# Antibody Fv design against a profilin-like protein from Thoracicalcarea

Target, the profilin-like protein (residues named without a prefix): MSWQDYVNKQLLATGSLRDALIMGMDGVIWARSTGLQETKPEEVQNLLASLSDGGATLEDVGGIRVAGTRYLYLAGEPGVFLSCKRAAVGLYVRQTQRVAIVALYQDPATLQQCEACVTSLCHYLGNKGF

Starting Fv (heavy chain H: and light chain L:, each numbered sequentially): VH: QVQLVQSGAEVKKPGASVKVSCKASGYTFTLYGISWVRQAPGQGLEWMGVINVAGKTKYAQKLQGRVTMTTDTSTSTAYMELRSLRSDDTAVYYCARQELFGLDVWGQGTTVTVSS VL: DIQMTQSPSSLSASVGDRVTITCRASEDISDMLSWYQQKPGKAPKLLIYAADILQTGVPSRFSGSGSGTDFTLTISSLQPEDFATYYCQQSSSGYTFGQGTKLEIK

The two are predicted to dock like this:
């Protein structure tokens, strides 16, 4: 099994995403695209914490940083997903029980396109025990 | 209901081109890619290529240089054009909705016959 | 290119039989394999994706298993409508189909 293949073939190849990253809920990154290579350990920890509360505190902190870029909070559901945006680039994060997927999409790609492919992969991973 | 409806049968001479259309309905067209698959008489399925939601294509190596796949999002229609036709291009051509792990919705097929 | 070899290429069976069709990939494709059913004159129909996940609306007598290079489609009790040709397809690198397995009434 290659987690990098899920990033490249199941996420990026759809045309829905600019960048993607898959990590365990323990914060260990299993695979990532080039545009997310600079994602730092503290950024991962902040992502997981924000995912757990659905982004409730991000509005006051001025958003969340991923690979050096800060994205403003738009929506979230505790333990399910986060949606954030900075100009023409969106950040979408979704988890299963054991895995989190971090996705960047960019205009003209839409949140709906990003959400559709990320949710489909999460459903598949959930059916496989992740 | 989710549907892919293809253009009608075509008869062509060797050296010509054919362009098959595939109109989608019943779902948000821009959320999924479209694959094209052909089947020669009495033969198995052959994947031809895919066009993704951003319009980027990947073609089977055997067809590279002879095939072009496009979409028109305003009409929810995908197109496949095969050029420099040969008699062994005689087949039924299918479009199919590309889900992450399979082709979950198929068109009815378009018969293309190449004969002199 | 990844080659997909199905076995057997054809078989005869009776209604009520348990049938097993195999598919072998030329290299490790993880669980990136789907199964399709095709009846004469009709488009293929997706049965199973990701090796073992049943597509919505497909009867539970169909099941899939395998990972890596060796995969199996099983029909637990054949029905008259199950006589068809079955194809596997890998989605790991390219999207190549197996050559098909024709299932005929005995």
């Amino acid at each position: 099994m290659s987690w990098q293949d899920y990033v490249n073939k199941q996420l990026l190849a759809t045309g829905s995403l600019r960048d993607a990253l898959i990590m365990g809920m323990d914060g260990v990154i299993w695979a990532r695209s080039t545009g997310l290579q600079e994602t730092k350990p503290e950024e991962v920890q902040n992502l997981l914490a924000s995912l757990s509360d659905g982004g409730a505190t991000l509005e006051d902190v001025g958003g969340i940083r991923v690979a050096g870029t800060r994205y403003l909070y738009l929506a979230g559901e505790p333990g399910v997903f986060l949606s954030c945006k900075r100009a023409a680039v969106g950040l979408y994060v979704r988890q299963t029980q054991r895995v989190a997927i971090v996705a960047l999409y960019q205009d003209p790609a839409t949140l709906q396109q990003c959400e559709a492919c990320v949710t489909s992969l999460c459903h598949y991973l959930g059916n496989k025990g992740f | 209901q989710v549907q892919l409806v293809q253009s009608g049968a075509e008869v062509k001479k060797p050296g010509a081109s054919v362009k098959v259309s595939c109109k989608a309905s019943g779902y948000t067209f821009t959320l999924y890619g479209i694959s094209w698959v052909r089947q020669a008489p009495g033969q198995g399925l052959e994947w031809m290529g895919v066009i993704n939601v951003a319009g980027k294509t990947k073609y089977a190596q055997k067809l590279q240089g002879r095939v072009t796949m496009t979409t028109d999002t305003s009409t929810s229609t995908a197109y496949m054009e095969l050029r420099s036709l040969r008699s062994d291009d005689t087949a039924v051509y299918y479009c199919a909705r590309q889900e992450l792990f399979g082709l979950d919705v198929w068109g009815q097929g378009t018969t293309v016959t190449v004969s002199s | 290119d990844i080659q997909m070899t199905q076995s057997p290429s054809s078989l005869s069976a009776s209604v009520g039989d348990r049938v097993t069709i195999t598919c072998r990939a030329s290299e490790d494709i993880s669980d990136m394999l789907s199964w399709y059913q095709q009846k004469p004159g009709k488009a293929p129909k997706l049965l199973i994706y990701a090796a073992d996940i049943l597509q919505t609306g497909v009867p539970s007598r169909f099941s899939g298993s395998g990972s890596g290079t060796d995969f199996t489609l099983t029909i637990s009790s054949l029905q008259p409508e199950d006589f068809a040709t079955y194809y596997c397809q890998q989605s790991s690198s390219g999207y190549t189909f197996g050559q098909g397995t024709k299932l005929e009434i005995k």

Every structure and change in binding described here is a computational prediction, not a measurement.

## Candidate 1: H:p.Thr28Lys

The replacement H:p.Thr28Lys puts a long, positively charged side chain in CDR-H1, where the threonine has no steady contact with the target. The candidate scores about level with the starting design, which remains the parent.

The lysine reaches target Gln112, lying against it and forming a hydrogen bond, but elsewhere L:Met32 loses its contact with Tyr6. The gain and loss may cancel, and an exposed hydrogen bond is often worth little because water serves both partners nearly as well.

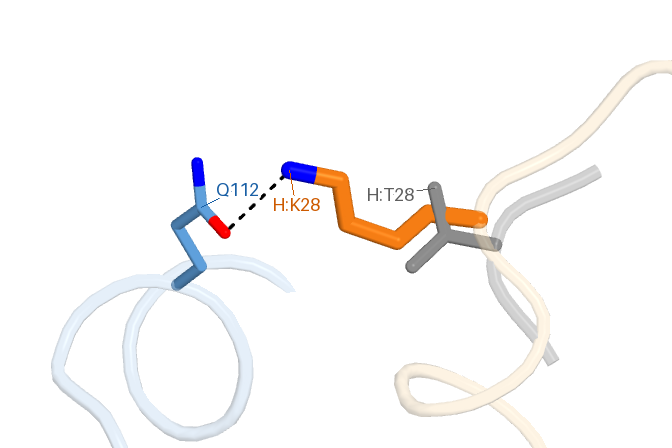
H:p.Thr28Lys beside target Gln112, with the old side chain in gray, the new one in orange and target residues in blue. These views use one predicted model apiece and draw its polar contacts as dashes; some don't hold up in repeat predictions, and the text doesn't count them.

## Candidate 2: L:p.Ser93Asp

In CDR-L3, L:p.Ser93Asp introduces a negative charge at a serine that only grazes target Lys9. This is predicted to improve binding, and the candidate becomes the parent.

The aspartate makes no persistent contact in this model, so direct contacts do not explain the gain. Longer-range attraction to Lys9 is plausible, since opposite charges need not touch to favor each other.

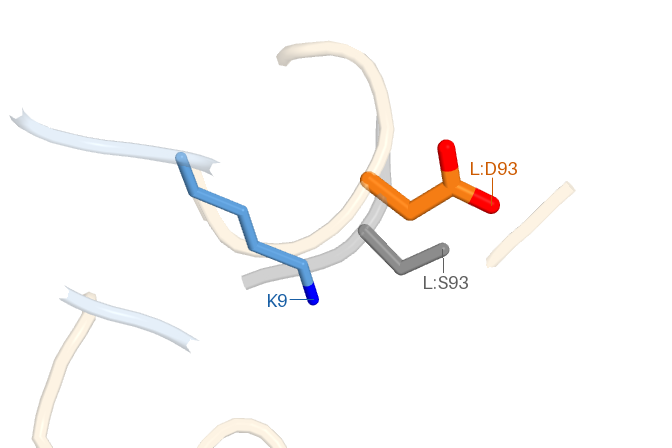
L:p.Ser93Asp and target Lys9.

## Candidate 3: H:p.Thr30Ala and L:p.Ile53Val

Two side chains shrink together. H:p.Thr30Ala alters a CDR-H1 residue whose backbone hydrogen-bonds to Gln113, and L:p.Ile53Val shortens a CDR-L2 residue resting against Tyr124, Asn127 and Lys128. The pair scores below the parent and is dropped.

H:Ala30 keeps the backbone bond, whereas L:Val53 retains only the contact with Lys128. Reduced coverage of the target helix is the more visible explanation, although the two replacements are not tested separately.

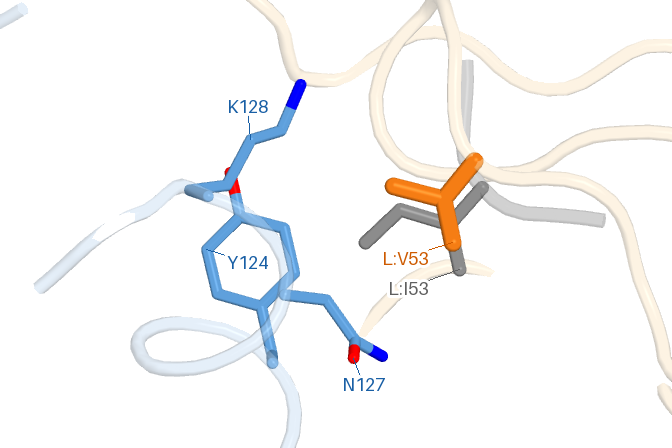
L:p.Ile53Val with target Tyr124, Asn127 and Lys128.

## Candidate 4: L:p.Asp31Ala

L:p.Asp31Ala removes a CDR-L1 carboxylate that hydrogen-bonds to Tyr6 and Tyr124 and forms a salt bridge with Lys128. Predicted binding is severely impaired, so the parent stays.

The model cannot place this candidate reliably on the target. A methyl group can make none of the carboxylate's polar interactions, and in this version of the loop there is probably nothing to compensate.

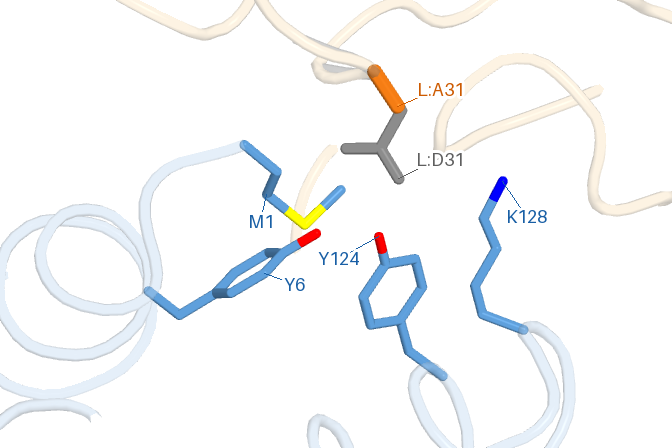
L:p.Asp31Ala laid onto the parent's pose, with target Met1, Tyr6, Tyr124 and Lys128.

## Candidate 5: H:p.Val53Ser

H:Val53, in CDR-H2, makes a backbone-to-backbone hydrogen bond with Thr14 and nestles against the target loop at Gly15 and Ser16. With H:p.Val53Ser, the candidate scores far below the parent and is set aside.

No dependable pose emerges. Serine has the same backbone groups, so the likely loss is valine's branched, nonpolar side chain, which covers the target loop and may hold its own backbone in position for the hydrogen bond.

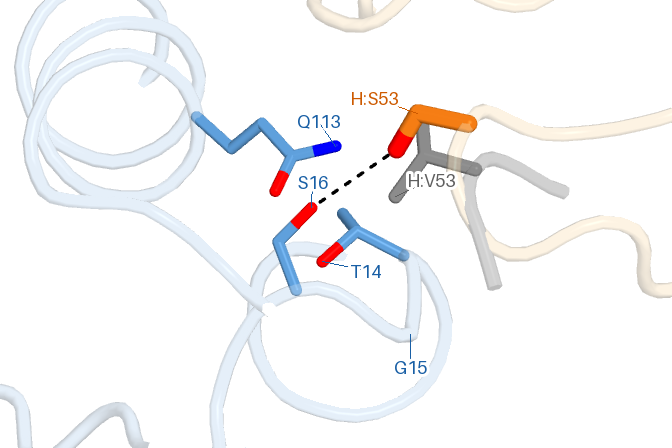
H:p.Val53Ser with target Thr14, Gly15, Ser16 and Gln113.

## Candidate 6: L:p.Ser30Gly and L:p.Asp31Ser

These replacements are neighbors in CDR-L1. L:p.Ser30Gly removes a side chain from a residue that just brushes Met1, and L:p.Asp31Ser takes away the carboxylate that engages Tyr6, Tyr124 and Lys128. Together they are predicted to improve binding, and both pass into the new parent.

L:Gly30 still only brushes Met1, while L:Ser31 sits against Tyr124 without the aspartate's polar bonds. Around them the interface shifts: L:Met32 gains contacts with Met1 and Tyr124, and L:Asp93 now forms a salt bridge with Lys9. The heavy chain gives up the contacts of H:Leu31 with Ala116 and H:Phe101 with Tyr6, along with the hydrogen bond from H:Glu99 to Ser120.

The light chain seems to settle differently, so the carboxylate at L:31 is evidently dispensable in some settings. Glycine's flexibility or serine's hydroxyl could explain the contrast with alanine, but neither replacement can be credited alone.

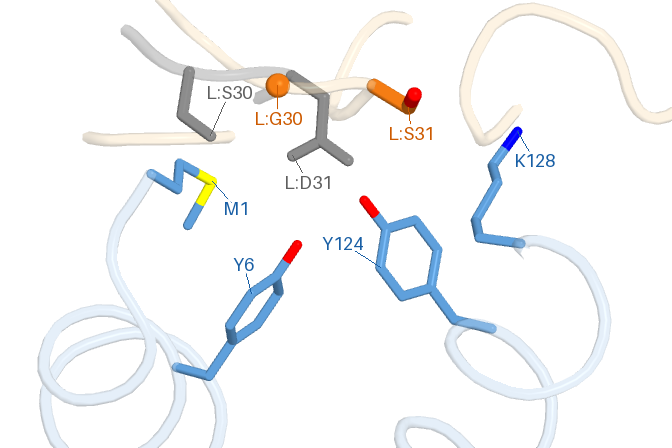
L:p.Ser30Gly and L:p.Asp31Ser with target Met1, Tyr6, Tyr124 and Lys128.

## Candidate 7: L:p.Ser31Asp and L:p.Met32Ala

L:p.Ser31Asp returns aspartate to the position against Tyr124, while L:p.Met32Ala truncates a side chain that touches Met1, Gln10 and Tyr124. The combination is predicted to impair binding and is not kept.

The aspartate recovers its hydrogen bond to Tyr124 and salt bridge to Lys128. Contacts also appear between H:Leu31 and Ala116, H:Phe101 and Gln10, and L:Ile53 and Tyr124. However, L:Ala32 hardly reaches Met1, and the salt bridge from L:Asp93 to Lys9 disappears. Losing that bridge and the methionine's packing may outweigh the gains, though the paired replacements leave the cause open.

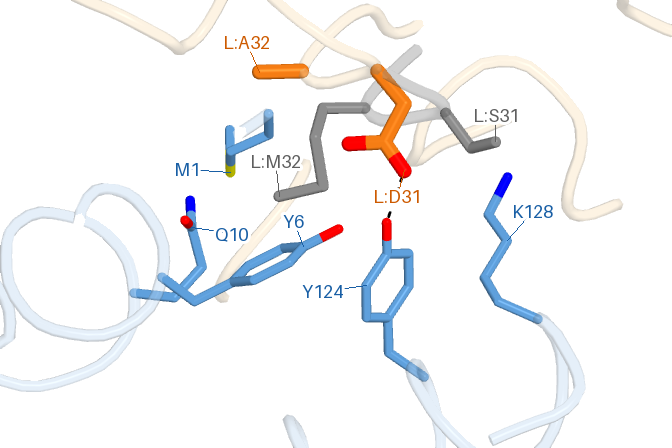
L:p.Ser31Asp and L:p.Met32Ala with target Met1, Tyr6, Gln10, Tyr124 and Lys128.

## Candidate 8: H:p.Leu100Tyr

H:p.Leu100Tyr places an aromatic ring in CDR-H3, where leucine fits between target helices against Gln10, Ser120 and Leu121. The candidate falls far below the parent in predicted binding and is discarded.

Its position on the target is uncertain. The space probably cannot take a broad, rigid ring, and burying the tyrosine hydroxyl without a partner could add to the cost.

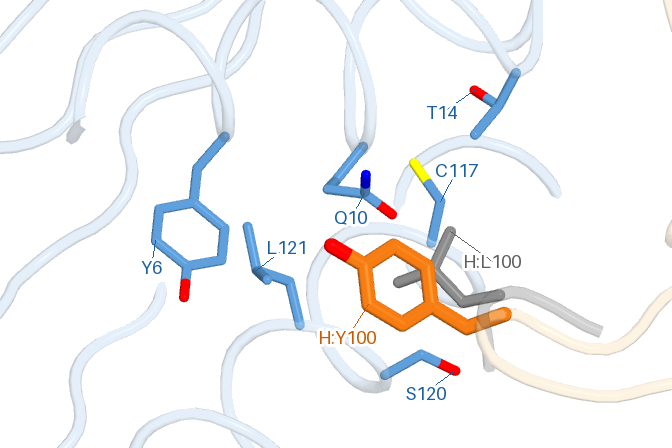
H:p.Leu100Tyr laid onto the parent's pose, with target Tyr6, Gln10, Thr14, Cys117, Ser120 and Leu121.

## Candidate 9: L:p.Ala50Thr

L:p.Ala50Thr enlarges a CDR-L2 residue that lies against Tyr124 and hydrogen-bonds to Lys128 through its backbone. The model predicts a large impairment of binding, leaving the parent unchanged.

There is no trustworthy complex to inspect. Alanine presumably allows a close approach to the tyrosine, and threonine's branching so near the backbone could push the surfaces apart and disrupt the hydrogen bond too.

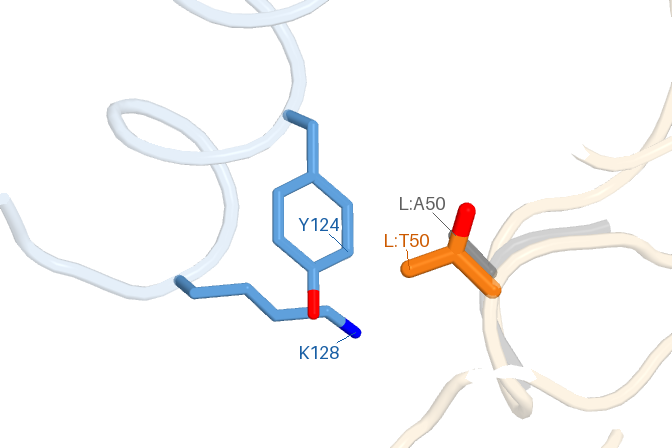
L:p.Ala50Thr laid onto the parent's pose, with target Tyr124 and Lys128.

## Candidate 10: H:p.Leu100Met

H:p.Leu100Met exchanges the leucine against Gln10, Ser120 and Leu121 for a longer, unbranched side chain. This candidate scores above the parent and takes its place.

Methionine preserves those contacts and also reaches Cys117. Taken with the tyrosine result, this suggests a narrow recess with some spare depth, which a flexible nonpolar chain can follow and a ring cannot.

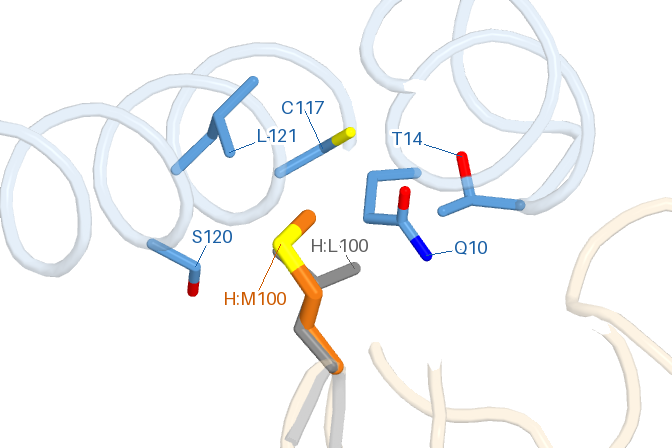
H:p.Leu100Met with target Gln10, Thr14, Cys117, Ser120 and Leu121.

## Candidate 11: H:p.Thr28Lys

H:p.Thr28Lys is now applied to the current parent, in which the threonine makes only glancing contact with Gln112. Here it is predicted to impair binding sharply, and threonine stays.

The model finds no convincing arrangement, and the threonine's marginal contact does not explain why. The same replacement is neutral in the starting design, so its effect appears to depend on the rest of the Fv.

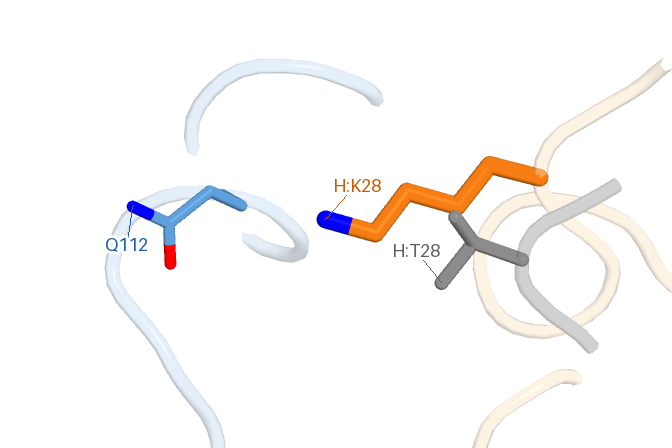
H:p.Thr28Lys and target Gln112.

## Candidate 12: L:p.Ile53Asn

In the current parent, L:Ile53 leans on Asn127, and L:p.Ile53Asn substitutes a polar amide of similar size. The result scores well below the parent, a large drop, and is not carried forward.

No binding mode is well defined. An amide might seem a natural partner for Asn127, but hydrogen bonds need precise geometry, and isoleucine's nonpolar bulk is probably what suits this spot.

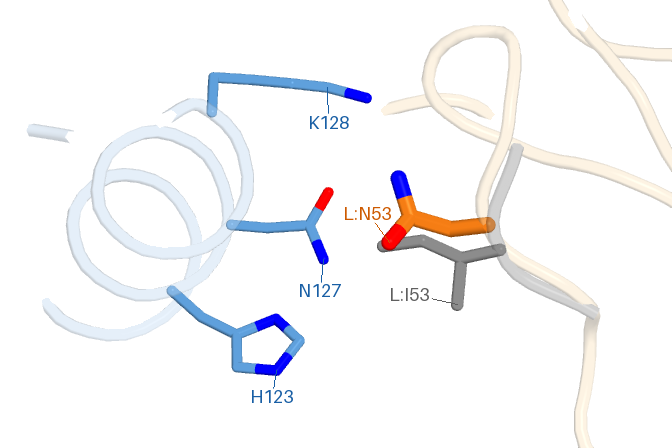
L:p.Ile53Asn laid onto the parent's pose, with target His123, Asn127 and Lys128.

## Candidate 13: L:p.Ile53Leu

L:p.Ile53Leu keeps the size and nonpolar character of the residue against Asn127 but moves its branch point. Predicted binding is essentially unchanged, and the parent is retained.

Leucine makes the same contact, although L:Ser31 loses a backbone hydrogen bond to Tyr124 present in the parent. Alongside the asparagine and the paired valine replacement, this suggests that sufficient hydrophobic bulk matters more here than exact shape.

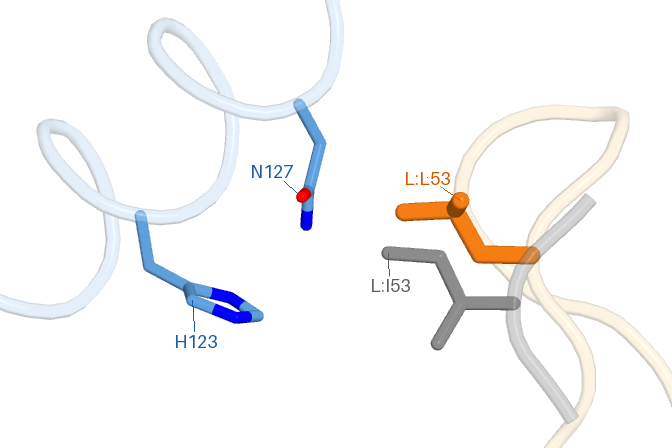
L:p.Ile53Leu with target His123 and Asn127.

## Candidate 14: L:p.Ser92Ala

L:p.Ser92Ala removes the hydroxyl from a CDR-L3 residue that touches Met1 and makes a backbone hydrogen bond to Gln10. The candidate scores far below the parent, so serine remains.

The complex can no longer be modelled with confidence. Alanine could in principle keep the backbone bond, so the contacts do not readily account for the loss. The hydroxyl may help to shape the loop.

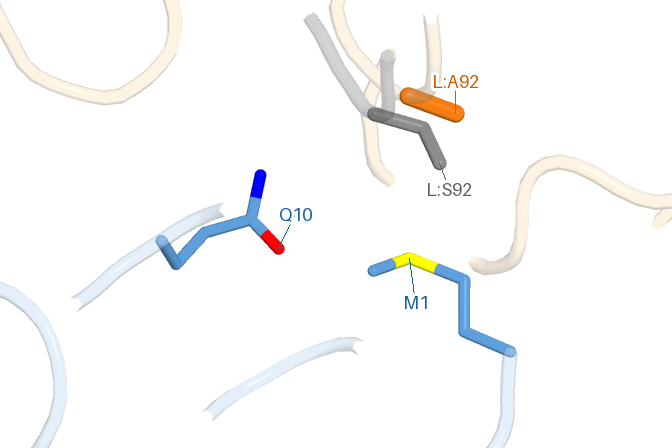
L:p.Ser92Ala laid onto the parent's pose, with target Met1 and Gln10.

## Candidate 15: L:p.Asp28Met

L:p.Asp28Met puts a nonpolar chain in CDR-L1 where aspartate hydrogen-bonds to the backbone of Met1. It is predicted to impair binding greatly and is rejected.

The pose is again unresolved. Methionine is a poor substitute for a carboxylate as a hydrogen-bond acceptor, so the Fv probably loses a hold on the start of the target chain.

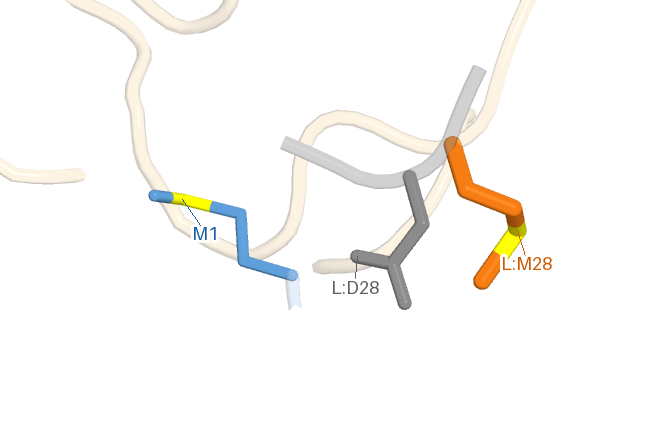
L:p.Asp28Met laid onto the parent's pose, with target Met1.

## The resulting design

The best design is candidate 10, carrying H:p.Leu100Met, L:p.Ser30Gly, L:p.Asp31Ser and L:p.Ser93Asp. It scores far above the start, and its interface is predicted with confidence.

Final Fv: VH: QVQLVQSGAEVKKPGASVKVSCKASGYTFTLYGISWVRQAPGQGLEWMGVINVAGKTKYAQKLQGRVTMTTDTSTSTAYMELRSLRSDDTAVYYCARQEMFGLDVWGQGTTVTVSS VL: DIQMTQSPSSLSASVGDRVTITCRASEDIGSMLSWYQQKPGKAPKLLIYAADILQTGVPSRFSGSGSGTDFTLTISSLQPEDFATYYCQQSSDGYTFGQGTKLEIK

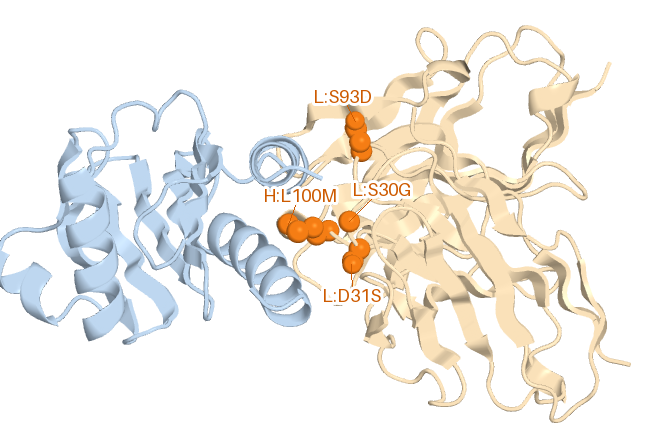
The whole final complex, with the target in pale blue, the Fv in pale orange and side chains that differ from the start as orange spheres.

## What the target wants from a binder

The predictions favor a flexible nonpolar side chain at H:100, with methionine reaching between Gln10, Cys117, Ser120 and Leu121. Beside it, H:Glu99 hydrogen-bonds to Ser120 and H:Phe101 meets Tyr124. Valine is preferred to serine at H:53, against the Gly15 loop.

Along the helix bearing Tyr124, Asn127 and Lys128, they favor a small alanine at L:50 and isoleucine or leucine at L:53, with L:Asp52 pairing with Lys128. In CDR-L1, the preferred combination is L:Gly30 with L:Ser31, while L:Met32 spans Met1, Gln10 and Tyr124. Near the start of the target chain, polar residues fare best: L:Asp28 for the Met1 backbone, L:Ser92 beside Gln10 and L:Asp93 opposite Lys9.

The predictions argue against tyrosine at H:100, added bulk at L:50, polar replacements for the hydrophobic residues at H:53 and L:53, and nonpolar ones at L:28 and L:92. Alanine at L:31 fares poorly in the original loop, and lysine at H:28 is neutral at best, so a replacement is best judged in the design that will carry it.